The target was a glutaredoxin-like protein from Ustilaginales.

Target sequence, possibly a single domain of the protein: MRLTQSLLNAVRSASKPAQLMLYTGTDCQLCDVMKIEIQKVALTHPIQLSTYNIRDDSLPDVQHWRRRYQYDIPVLHLDGNGRF

Starting antibody Fv, with heavy (HC) and light (LC) chains each numbered sequentially: VH: EVKLHQSGAELVNPGASVKISCKAPGYTLTSYLIEWVKQRPGHGLEWIGEIYAGFDLINYNEKFKDKATFTADTSSNTAYMQLSSLTSDDSAVYYCAKNAMMYWGQGTTVTVSS VL: DIELTQSPSSMYASLGERVTITCKASQDISNYVNWFQQKPGKSPKTLIYHTNKLKDGVPSRFSGSGSGQDYSLIISSLEFEDMGIYYCLQSKKRPLTFGGGTKLELK

Predicted structure:
């Protein structure tokens, strides 16, 4: 998998620290893989991470993000832009 | 930017435990990877491990897995490292660092009495 | 574990001199290298991240280079405040490991 290198290439041009938002969910194996890949980049590049668990019914607006991403998680935004 | 503040120096007996805190006003603990580092005279810098509280991910250096325990309290925005079963080899300065080690705490000196 | 060998272990240099400190890894570390400066009684201070990226606020006389197993920290023109101990760190593989340090002193 080339995910770590792709993420590293993307954060190279990003703000410092790069602003990452990870849309994730409880019991999501692919989300766990993405977290590990983000952690690898975080070892050598400054990043600030936020997470949003679309399976957490206590969050405001969760139905919007669940509807948008429930078949797509993990979804990663960089500096408010794009999906990975 | 934000400076990490660690708890003060500790003088402790062999066999005891100590808990070192690491925090900074104005940063969100869950947003950053926190590294813990040991420094003894003549032994340089040693990586103890790391915690990414936002992911519930913890990695220990195998050398320290039975010595150190990392926790985080998100309500107080504080990371902790507990050192257990202290011996003279644990006498050192301990650092926390965040954000690819871009920012370091001031260090916490632990002295284990002989 | 990946071993980092720093050279030299200590050195004297004159003001204005170009200083090069090397860090050799026991295996490829793919540019996962950071450089730190530590002054007596102080915490380490980050100079360079990911081989050649200068931390904001670090003077431009500091630079880094390298690839594979071989990395360098360069001070283009030594200043008095540059005395201290310099460390490299690899973060390619856990456990993260530091070089043994290079003590830099003025002549």
């Amino acid at each position: 998998m080339r995910l770590t290198q792709s993420l590293l290439n993307a954060v190279r041009s990003a703000s410092k620290p790069a602003q990452l938002m990870l849309y994730t969910g409880t019991d999501c194996q692919l989300c766990d893989v993405m977290k590990i890949e983000i952690q690898k980049v975080a070892l050598t590049h400054p990043i600030q991470l936020s997470t949003y668990n679309i399976r957490d019914d206590s969050l405001p607006d969760v139905q919007h993000w669940r509807r948008r991403y429930q078949y797509d998680i993990p979804v990663l935004h960089l500096d408010g832009n794009g999906r990975f | 930017e934000v400076k990490l503040h660690q708890s003060g120096a500790e003088l402790v007996n062999p066999g005891a435990s100590v808990k070192i805190s690491c925090k900074a006003p104005g940063y969100t603990l869950t947003s950053y990877l926190i590294e813990w580092v040991k420094q003894r005279p003549g032994h340089g810098l040693e990586w103890i491990g790391e915690i990414y509280a936002g992911f519930d991910l913890i990695n220990y250096n195998e050398k320290f897995k039975d010595k150190a325990t990392f926790t985080a309290d998100t309500s107080s925005n504080t990371a902790y490292m507990q050192l257990s079963s202290l011996t003279s080899d644990d006498s050192a300065v301990y650092y926390c660092a965040k954000n690819a080690m871009m920012y370091w705490g001031q260090g916490t000196t632990v002295t284990v009495s002989s | 574990d990946i071993e980092l060998t720093q050279s030299p272990s200590s050195m004297y240099a004159s003001l204005g001199e170009r200083v090069t400190i090397t860090c050799k890894a026991s295996q490829d570390i793919s540019n996962y290298v950071n450089w730190f400066q530590q002054k007596p009684g102080k915490s380490p201070k980050t100079l360079i991240y990911h081989t050649n990226k200068l931390k904001d606020g670090v003077p431009s006389r500091f630079s880094g280079s390298g690839s594979g197993q071989d990395y360098s920290l360069i001070i283009s023109s030594l200043e008095f405040e540059d005395m201290g101990i310099y460390y490299c760190l690899q973060s390619k593989k856990r456990p993260l490991t530091f070089g043994g340090g290079t003590k830099l002193e003025l002549k």

All structures and effects on binding described here came from a structure prediction model, and none from measurement at the bench.

The first mutant combined HC Ser31Asn with HC Tyr32Phe, and predicted binding was reduced. In the starting design, these CDR-H1 residues met a strand of the target: Ser31 hydrogen-bonded to the backbone of Leu49, while Tyr32 lay against Ile47 and Gln48 and hydrogen-bonded to the latter. The mutant could not be placed reliably on the target. Removal of the tyrosine hydroxyl may have mattered, but the two swaps could not be separated.

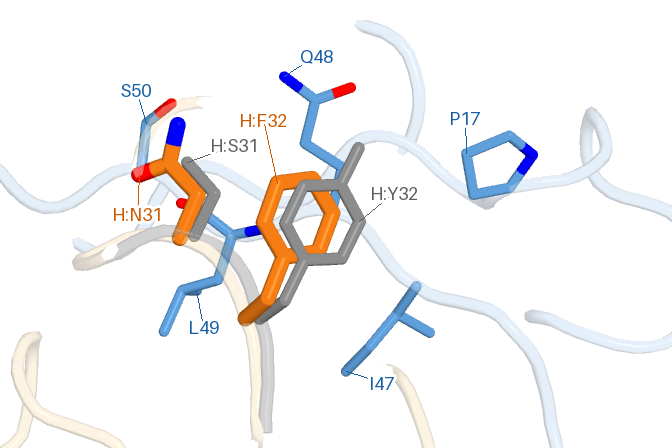
HC Ser31Asn and Tyr32Phe overlaid on the earlier pose near target Ile47, Gln48 and Leu49, with old side chains gray, new ones orange and target residues blue. Only one of the repeated predictions is pictured each time, with dashes for its possible hydrogen bonds; only those that persist from model to model count as bonds in the text.

HC Leu33Phe, also in CDR-H1, was predicted to be damaging. The leucine had rested on Ala42 and Leu43 in a target helix, and with phenylalanine the model found no dependable binding mode. Both side chains are hydrophobic, so the likely difficulty was fitting a larger, rigid ring against that surface.

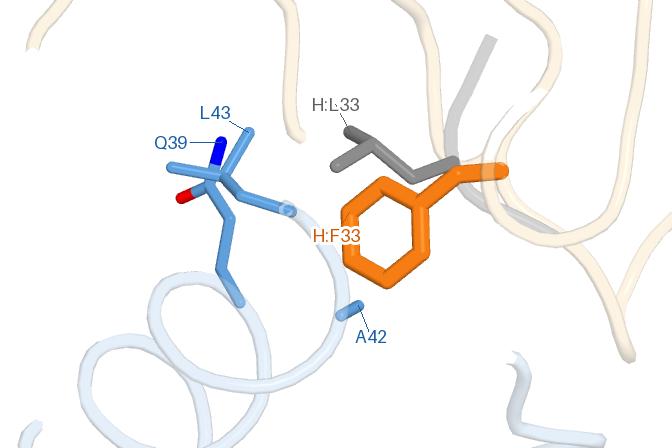
HC Leu33Phe beside target Gln39, Ala42 and Leu43.

The calculation disfavored LC His50Asn in CDR-L2. Histidine had contacted the target's Leu8, Thr44 and His45 while hydrogen-bonding to Thr44. Asparagine can also form hydrogen bonds, yet its placement was uncertain, suggesting that the ring's shape and packing surface counted as well.

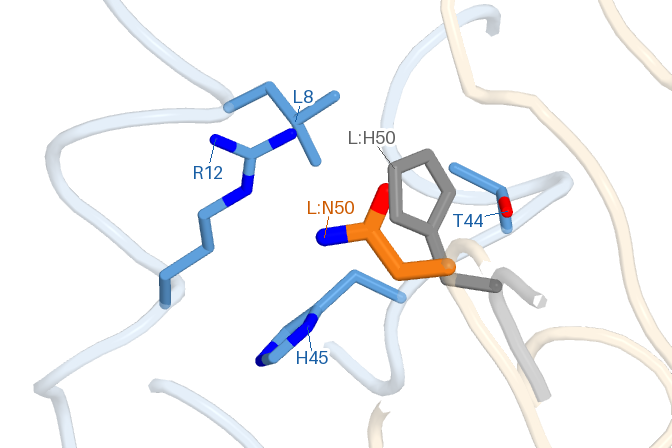
LC His50Asn with target Leu8, Thr44 and His45.

HC Ser31Thr together with HC Phe55Leu was predicted to boost binding. Threonine kept the backbone-to-backbone hydrogen bond with target Leu49 and added packing against Gln48 and Leu49, consistent with its extra methyl group. In CDR-H2, HC Phe55 had reached the target's Leu22, Lys35, Ile38, Leu49 and Thr51, whereas leucine touched only Lys35 and Leu49. Elsewhere, HC Met102 met target Pro46 and HC Tyr32 lost its hold on Gln48. Neither swap could be credited alone, and both passed into the incumbent, the best design so far.

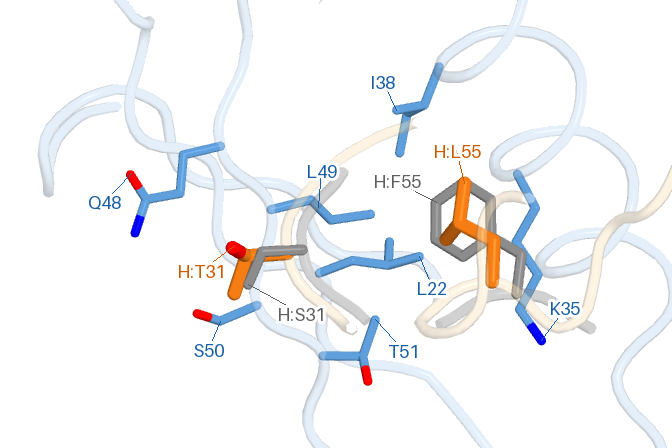
HC Phe55Leu and Ser31Thr with target Lys35, Gln48, Leu49 and their neighbors.

With HC Gly54Val in CDR-H2, predicted binding was improved. Glycine, lacking a side chain, had only grazed target Thr51, while valine lay along Leu49, Ser50 and Thr51. HC Tyr32 also recovered its packing and hydrogen bond with target Gln48, although HC Met102 left Pro46. A compact hydrophobic group had apparently filled unused space over the strand, and the mutant became the incumbent.

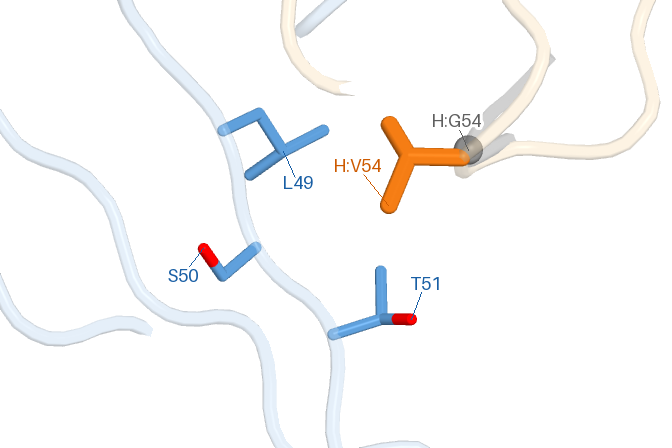
HC Gly54Val against target Leu49, Ser50 and Thr51.

The pair HC Leu55Asn and LC His50Pro was strongly disfavored by the calculation. The incumbent's leucine covered target Lys35 and Leu49, and its histidine engaged Leu8, Thr44 and His45. No trustworthy complex emerged for the mutant. Asparagine offers less nonpolar surface, and proline cannot donate a hydrogen bond and constrains the backbone, so either could have been responsible.

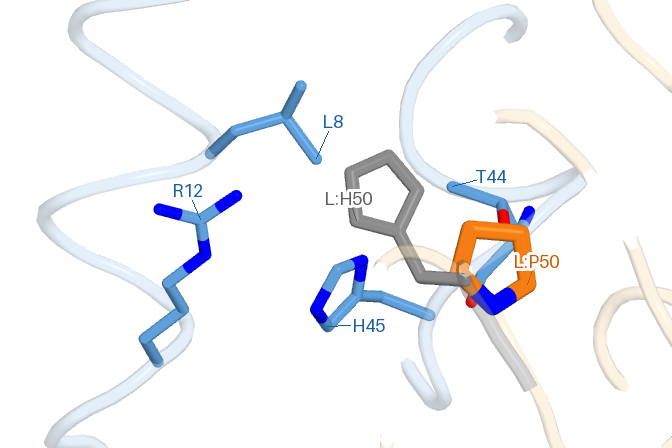
LC His50Pro superimposed on the earlier pose near target Leu8, Thr44 and His45.

Combining HC Tyr32Phe with HC Ala100Gly was predicted to diminish binding sharply. The tyrosine had touched target Pro17, Ile47 and Gln48, with a hydrogen bond to Gln48, and the CDR-H3 alanine had sat against Thr44 and His45. The mutant's position on the target was unresolved. It lacked just a hydroxyl and a methyl group, though glycine may also have loosened the loop.

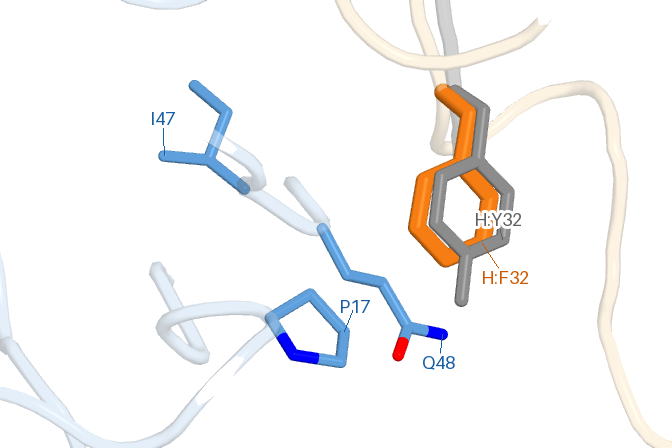
HC Tyr32Phe near target Pro17, Ile47 and Gln48.

For HC Tyr32Val with HC Glu50Tyr, predicted binding was greatly reduced. Valine had neither the ring nor the hydroxyl that tyrosine presented to target Pro17, Ile47 and Gln48. In CDR-H2, a bulky aromatic replaced a carboxylate that had hydrogen-bonded to target Gln39. Without a reliable pose, the cost could not be divided between them.

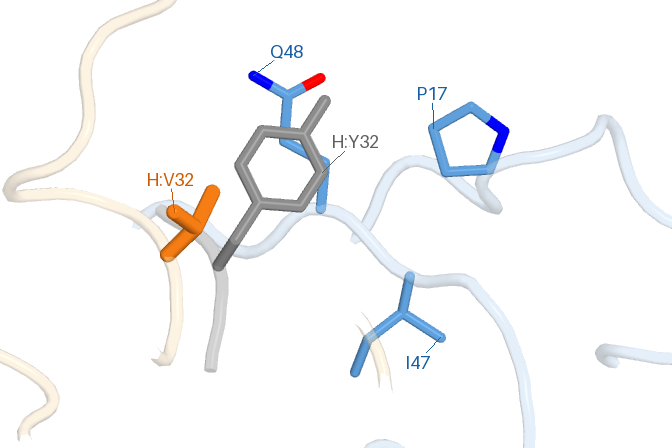
HC Tyr32Val laid over the earlier pose beside target Pro17, Ile47 and Gln48.

A mutant carrying HC Leu33Ile and HC Asn99Arg was predicted to be highly damaging to binding. Leucine had fitted against target Ala42 and Leu43, and the CDR-H3 asparagine had touched Pro46 and hydrogen-bonded to the backbone of Ile47. The new contacts could not be established. Isoleucine branches closer to the backbone and arginine is long and charged, so either might have disturbed the fit.

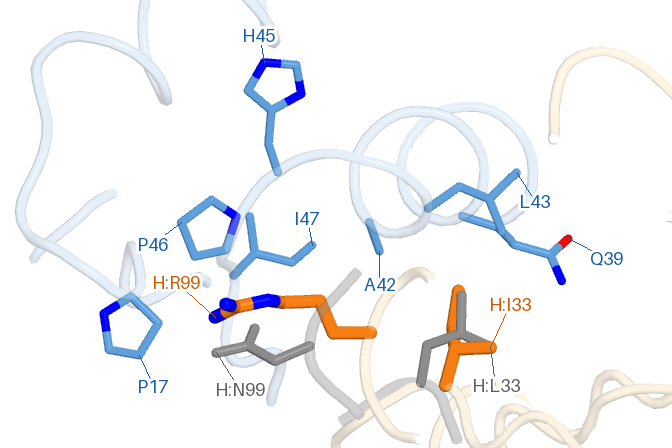
HC Leu33Ile and Asn99Arg with target Ala42, Leu43, Pro46 and Ile47.

LC Lys53Tyr in CDR-L2 was predicted to diminish binding. The lysine had lain against target Arg12, placing two positive charges close together. Tyrosine removed that pairing and still contacted the arginine, so the contacts did not explain the result.

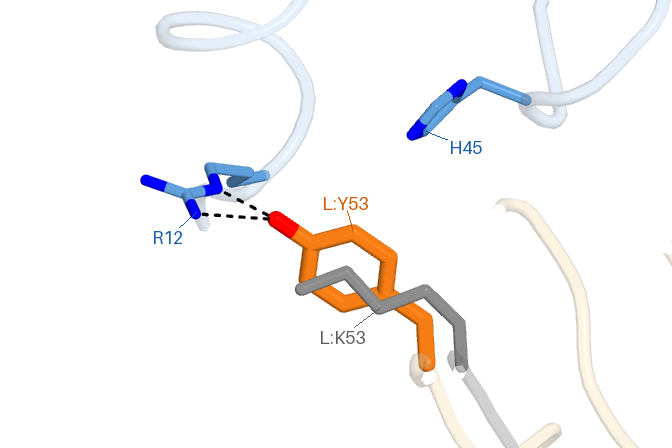
LC Lys53Tyr near target Arg12 and His45.

HC Leu33Phe, now joined by LC Asn34Gly, was heavily disfavored by the calculation. The leucine had covered target Ala42 and Leu43, while the CDR-L1 asparagine only brushed Leu43 and Thr44. The model could not settle on an arrangement. Phenylalanine had already been unfavorable alone and probably contributed, while the glycine's share remained unknown.

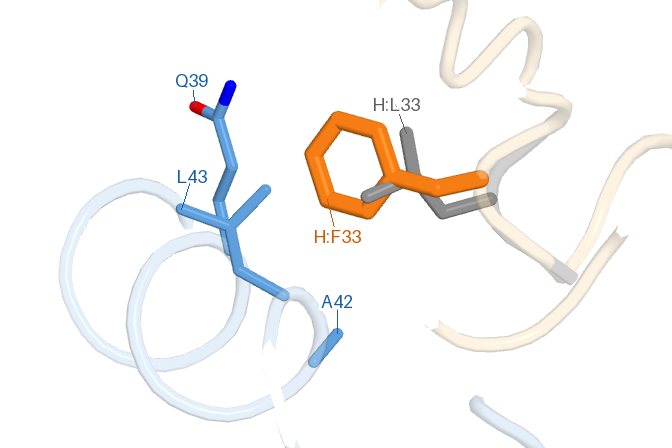
HC Leu33Phe next to target Gln39, Ala42 and Leu43.

Two CDR-H2 swaps, HC Tyr52Phe and HC Leu57Val, were together predicted to be advantageous. Tyrosine had contacted target Gln39, Ala42 and Leu49, but phenylalanine retained only Leu49. Valine preserved the leucine's contact with Gln39. That glutamine also gained HC Leu55 as a neighbor and lost a hydrogen bond from LC Arg94. Slightly smaller side chains may have let the loop settle differently, though the contacts offered no clear explanation. Both swaps entered the incumbent.

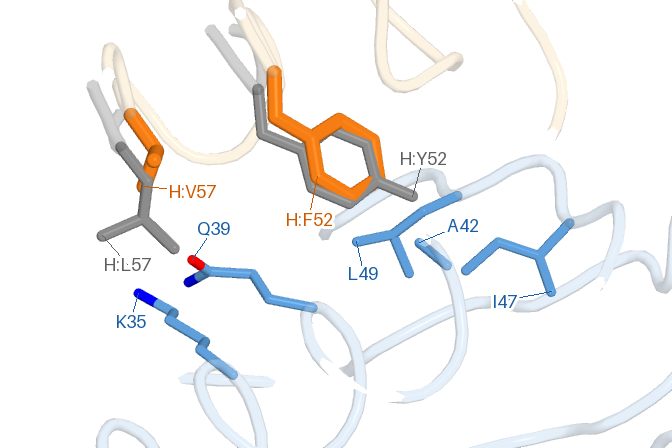
HC Tyr52Phe and Leu57Val around target Gln39, Ala42 and Leu49.

When HC Leu55Thr was paired with LC Tyr49Ile, predicted binding was reduced. Threonine stayed against target Lys35 and hydrogen-bonded to Gln39, but gave up Leu49. The framework tyrosine had covered target His45 and Pro46 and hydrogen-bonded to Lys16, whereas isoleucine touched only Ala14. HC Leu33, Glu50 and Val57 gained contacts with Gln39, but the light chain lost hydrogen bonds from His50 to target Thr44 and from Ser91 to the Leu43 backbone, along with Lys53's packing on Arg12. The gains around Gln39 apparently did not repay these losses.

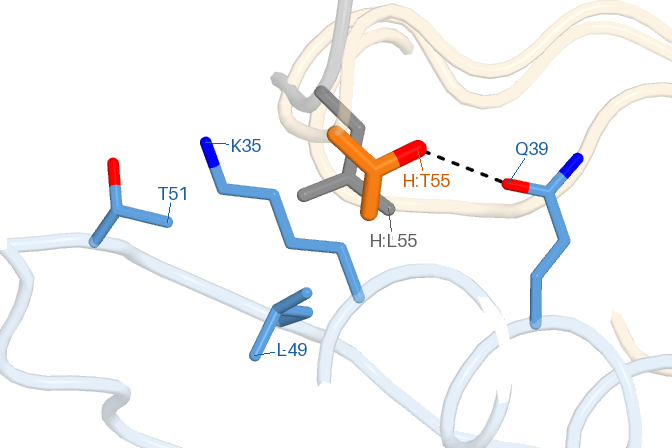
HC Leu55Thr among target Lys35, Gln39 and Leu49.

HC Leu33Val with LC Tyr32Val was predicted to diminish binding substantially. The shorter side chain at HC 33 scarcely reached target Ala42 and no longer met Leu43. In CDR-L1, valine still touched target Thr44 as tyrosine had, but the hydrogen bond from LC His50 to Thr44 disappeared. Shrinking both residues probably left this helix poorly covered.

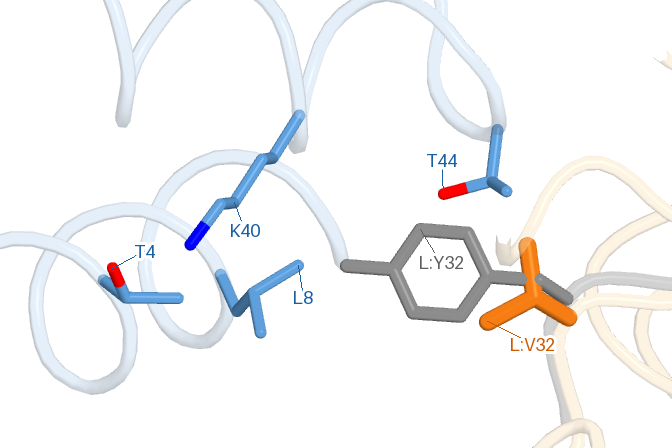
LC Tyr32Val near target Leu8 and Thr44.

The combination of HC Asn99Gln and LC Lys53Tyr was favored by the calculation. Glutamine, longer by a methylene, kept the contact with target Pro46 and extended to Pro17. Tyrosine again removed the positive charge beside target Arg12, and this time hydrogen-bonded to the arginine as well as lying against it. Since that swap had been disfavored alone in an earlier incumbent, its value may have depended on the glutamine or on the intervening CDR-H2 changes. Both swaps were carried forward.

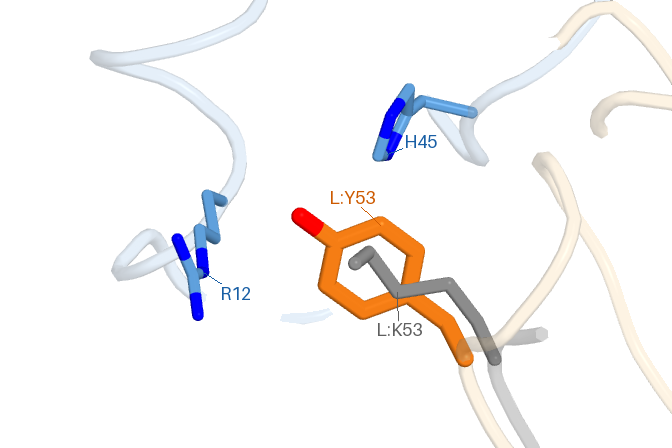
LC Lys53Tyr alongside target Arg12 and His45.

With LC His50Thr and LC Arg94Glu, predicted binding was markedly reduced. Threonine hydrogen-bonded to the backbone of target Thr44 but lacked histidine's packing against Leu8, Thr44 and His45. In CDR-L3, glutamate formed a hydrogen bond to target Gln39, which the arginine had only skimmed. HC Glu50 also bonded to Gln39, and HC Phe52 reached Ala42 and Ile47, but HC Leu55 left Gln39 and LC Tyr49 came away from His45 and Pro46. New polar contacts again seemed a poor exchange for light-chain packing.

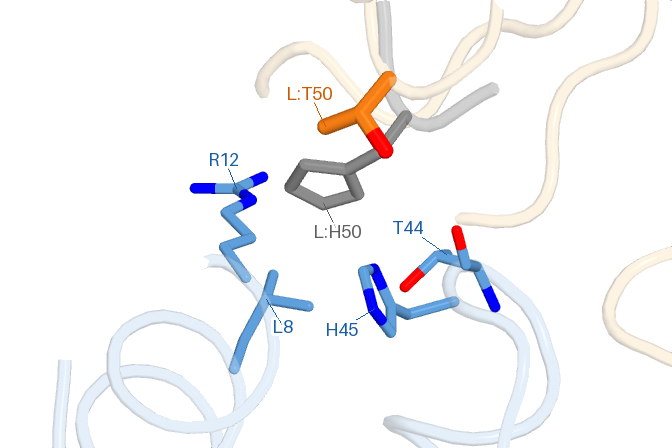
LC His50Thr with target Leu8, Thr44 and His45.

The calculation strongly disfavored HC Leu55Lys combined with LC Tyr49Asn. The leucine had nestled among target Lys35, Gln39 and Leu49, and the tyrosine had covered His45 and Pro46. The mutant had no convincing docking arrangement. Repulsion from target Lys35 and loss of the aromatic ring were both plausible causes.

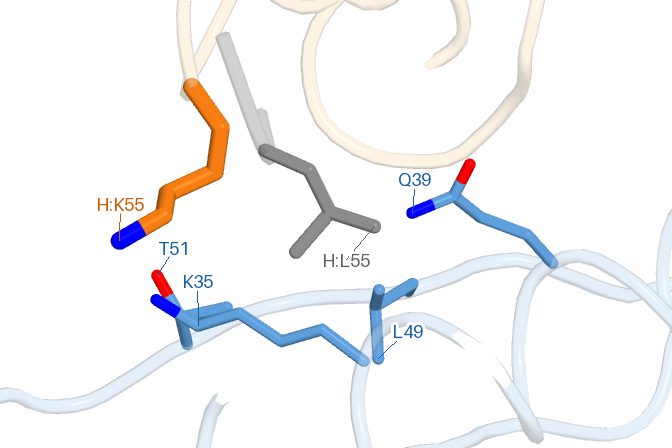
HC Leu55Lys placed on the earlier pose near target Lys35, Gln39 and Leu49.

HC Leu55Trp and LC Tyr49Phe were jointly predicted to be very damaging. Tryptophan kept the leucine's contacts and added target Leu22 and Ile38, but neighboring HC Val54 lost Leu49 and Ser50. At LC 49, phenylalanine retained target His45 but not Pro46. The large indole may have displaced the valine from the strand, although the light-chain swap could also have contributed.

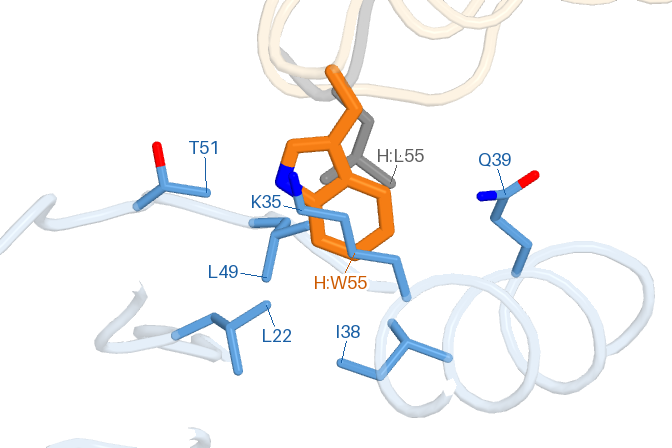
HC Leu55Trp among target Leu22, Lys35, Ile38, Gln39 and Leu49.

The best design overall carried HC Ser31Thr, Tyr52Phe, Gly54Val, Phe55Leu, Leu57Val and Asn99Gln, together with LC Lys53Tyr. Its predicted binding was greatly improved over the start, and its interface was modelled with confidence.

Final sequence: VH: EVKLHQSGAELVNPGASVKISCKAPGYTLTTYLIEWVKQRPGHGLEWIGEIFAVLDVINYNEKFKDKATFTADTSSNTAYMQLSSLTSDDSAVYYCAKQAMMYWGQGTTVTVSS VL: DIELTQSPSSMYASLGERVTITCKASQDISNYVNWFQQKPGKSPKTLIYHTNYLKDGVPSRFSGSGSGQDYSLIISSLEFEDMGIYYCLQSKKRPLTFGGGTKLELK

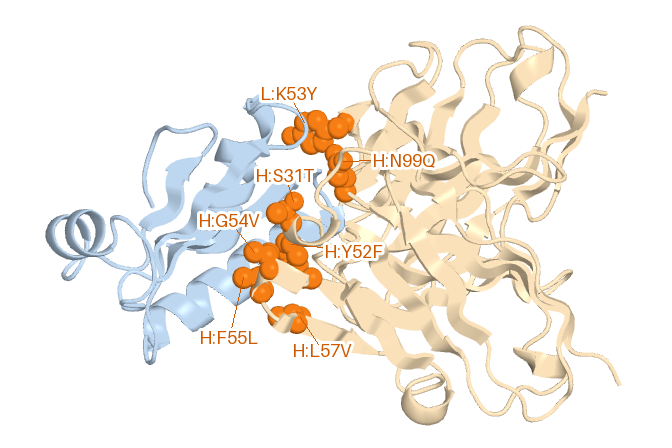
The final complex, with the target pale blue, the binder pale orange and side chains that differ from the start as orange spheres.

Along the target strand from Ile47 to Thr51, the predictions favored backbone hydrogen bonding and close packing from HC Thr31, a tyrosine at HC 32, and a compact hydrophobe at HC 54, where valine was the only gain isolated to one swap. Around target Lys35, Gln39 and Leu49, they favored nonpolar side chains: phenylalanine at HC 52, leucine at HC 55 and valine at HC 57. Polar, charged or very large replacements for HC Leu55 fared worse, though always in the company of another swap.

On the helix bearing target Ala42, Leu43 and Thr44, the favored design kept leucine at HC 33, supported by HC Ala100 and LC Tyr32, Ser91 and Leu96. LC His50 supplied both a ring and a hydrogen bond at Thr44, while LC Tyr49 and HC Gln99 covered the target's loop residues His45, Pro46 and Pro17. At the basic edge, LC Asp56 formed a salt bridge with target Lys16, and LC Tyr53 met Arg12, a choice favored only in combination. The predictions argued against reshaping HC Leu33, replacing HC Tyr32, LC Tyr49 or LC His50, and trading established packing for extra hydrogen bonds to target Gln39.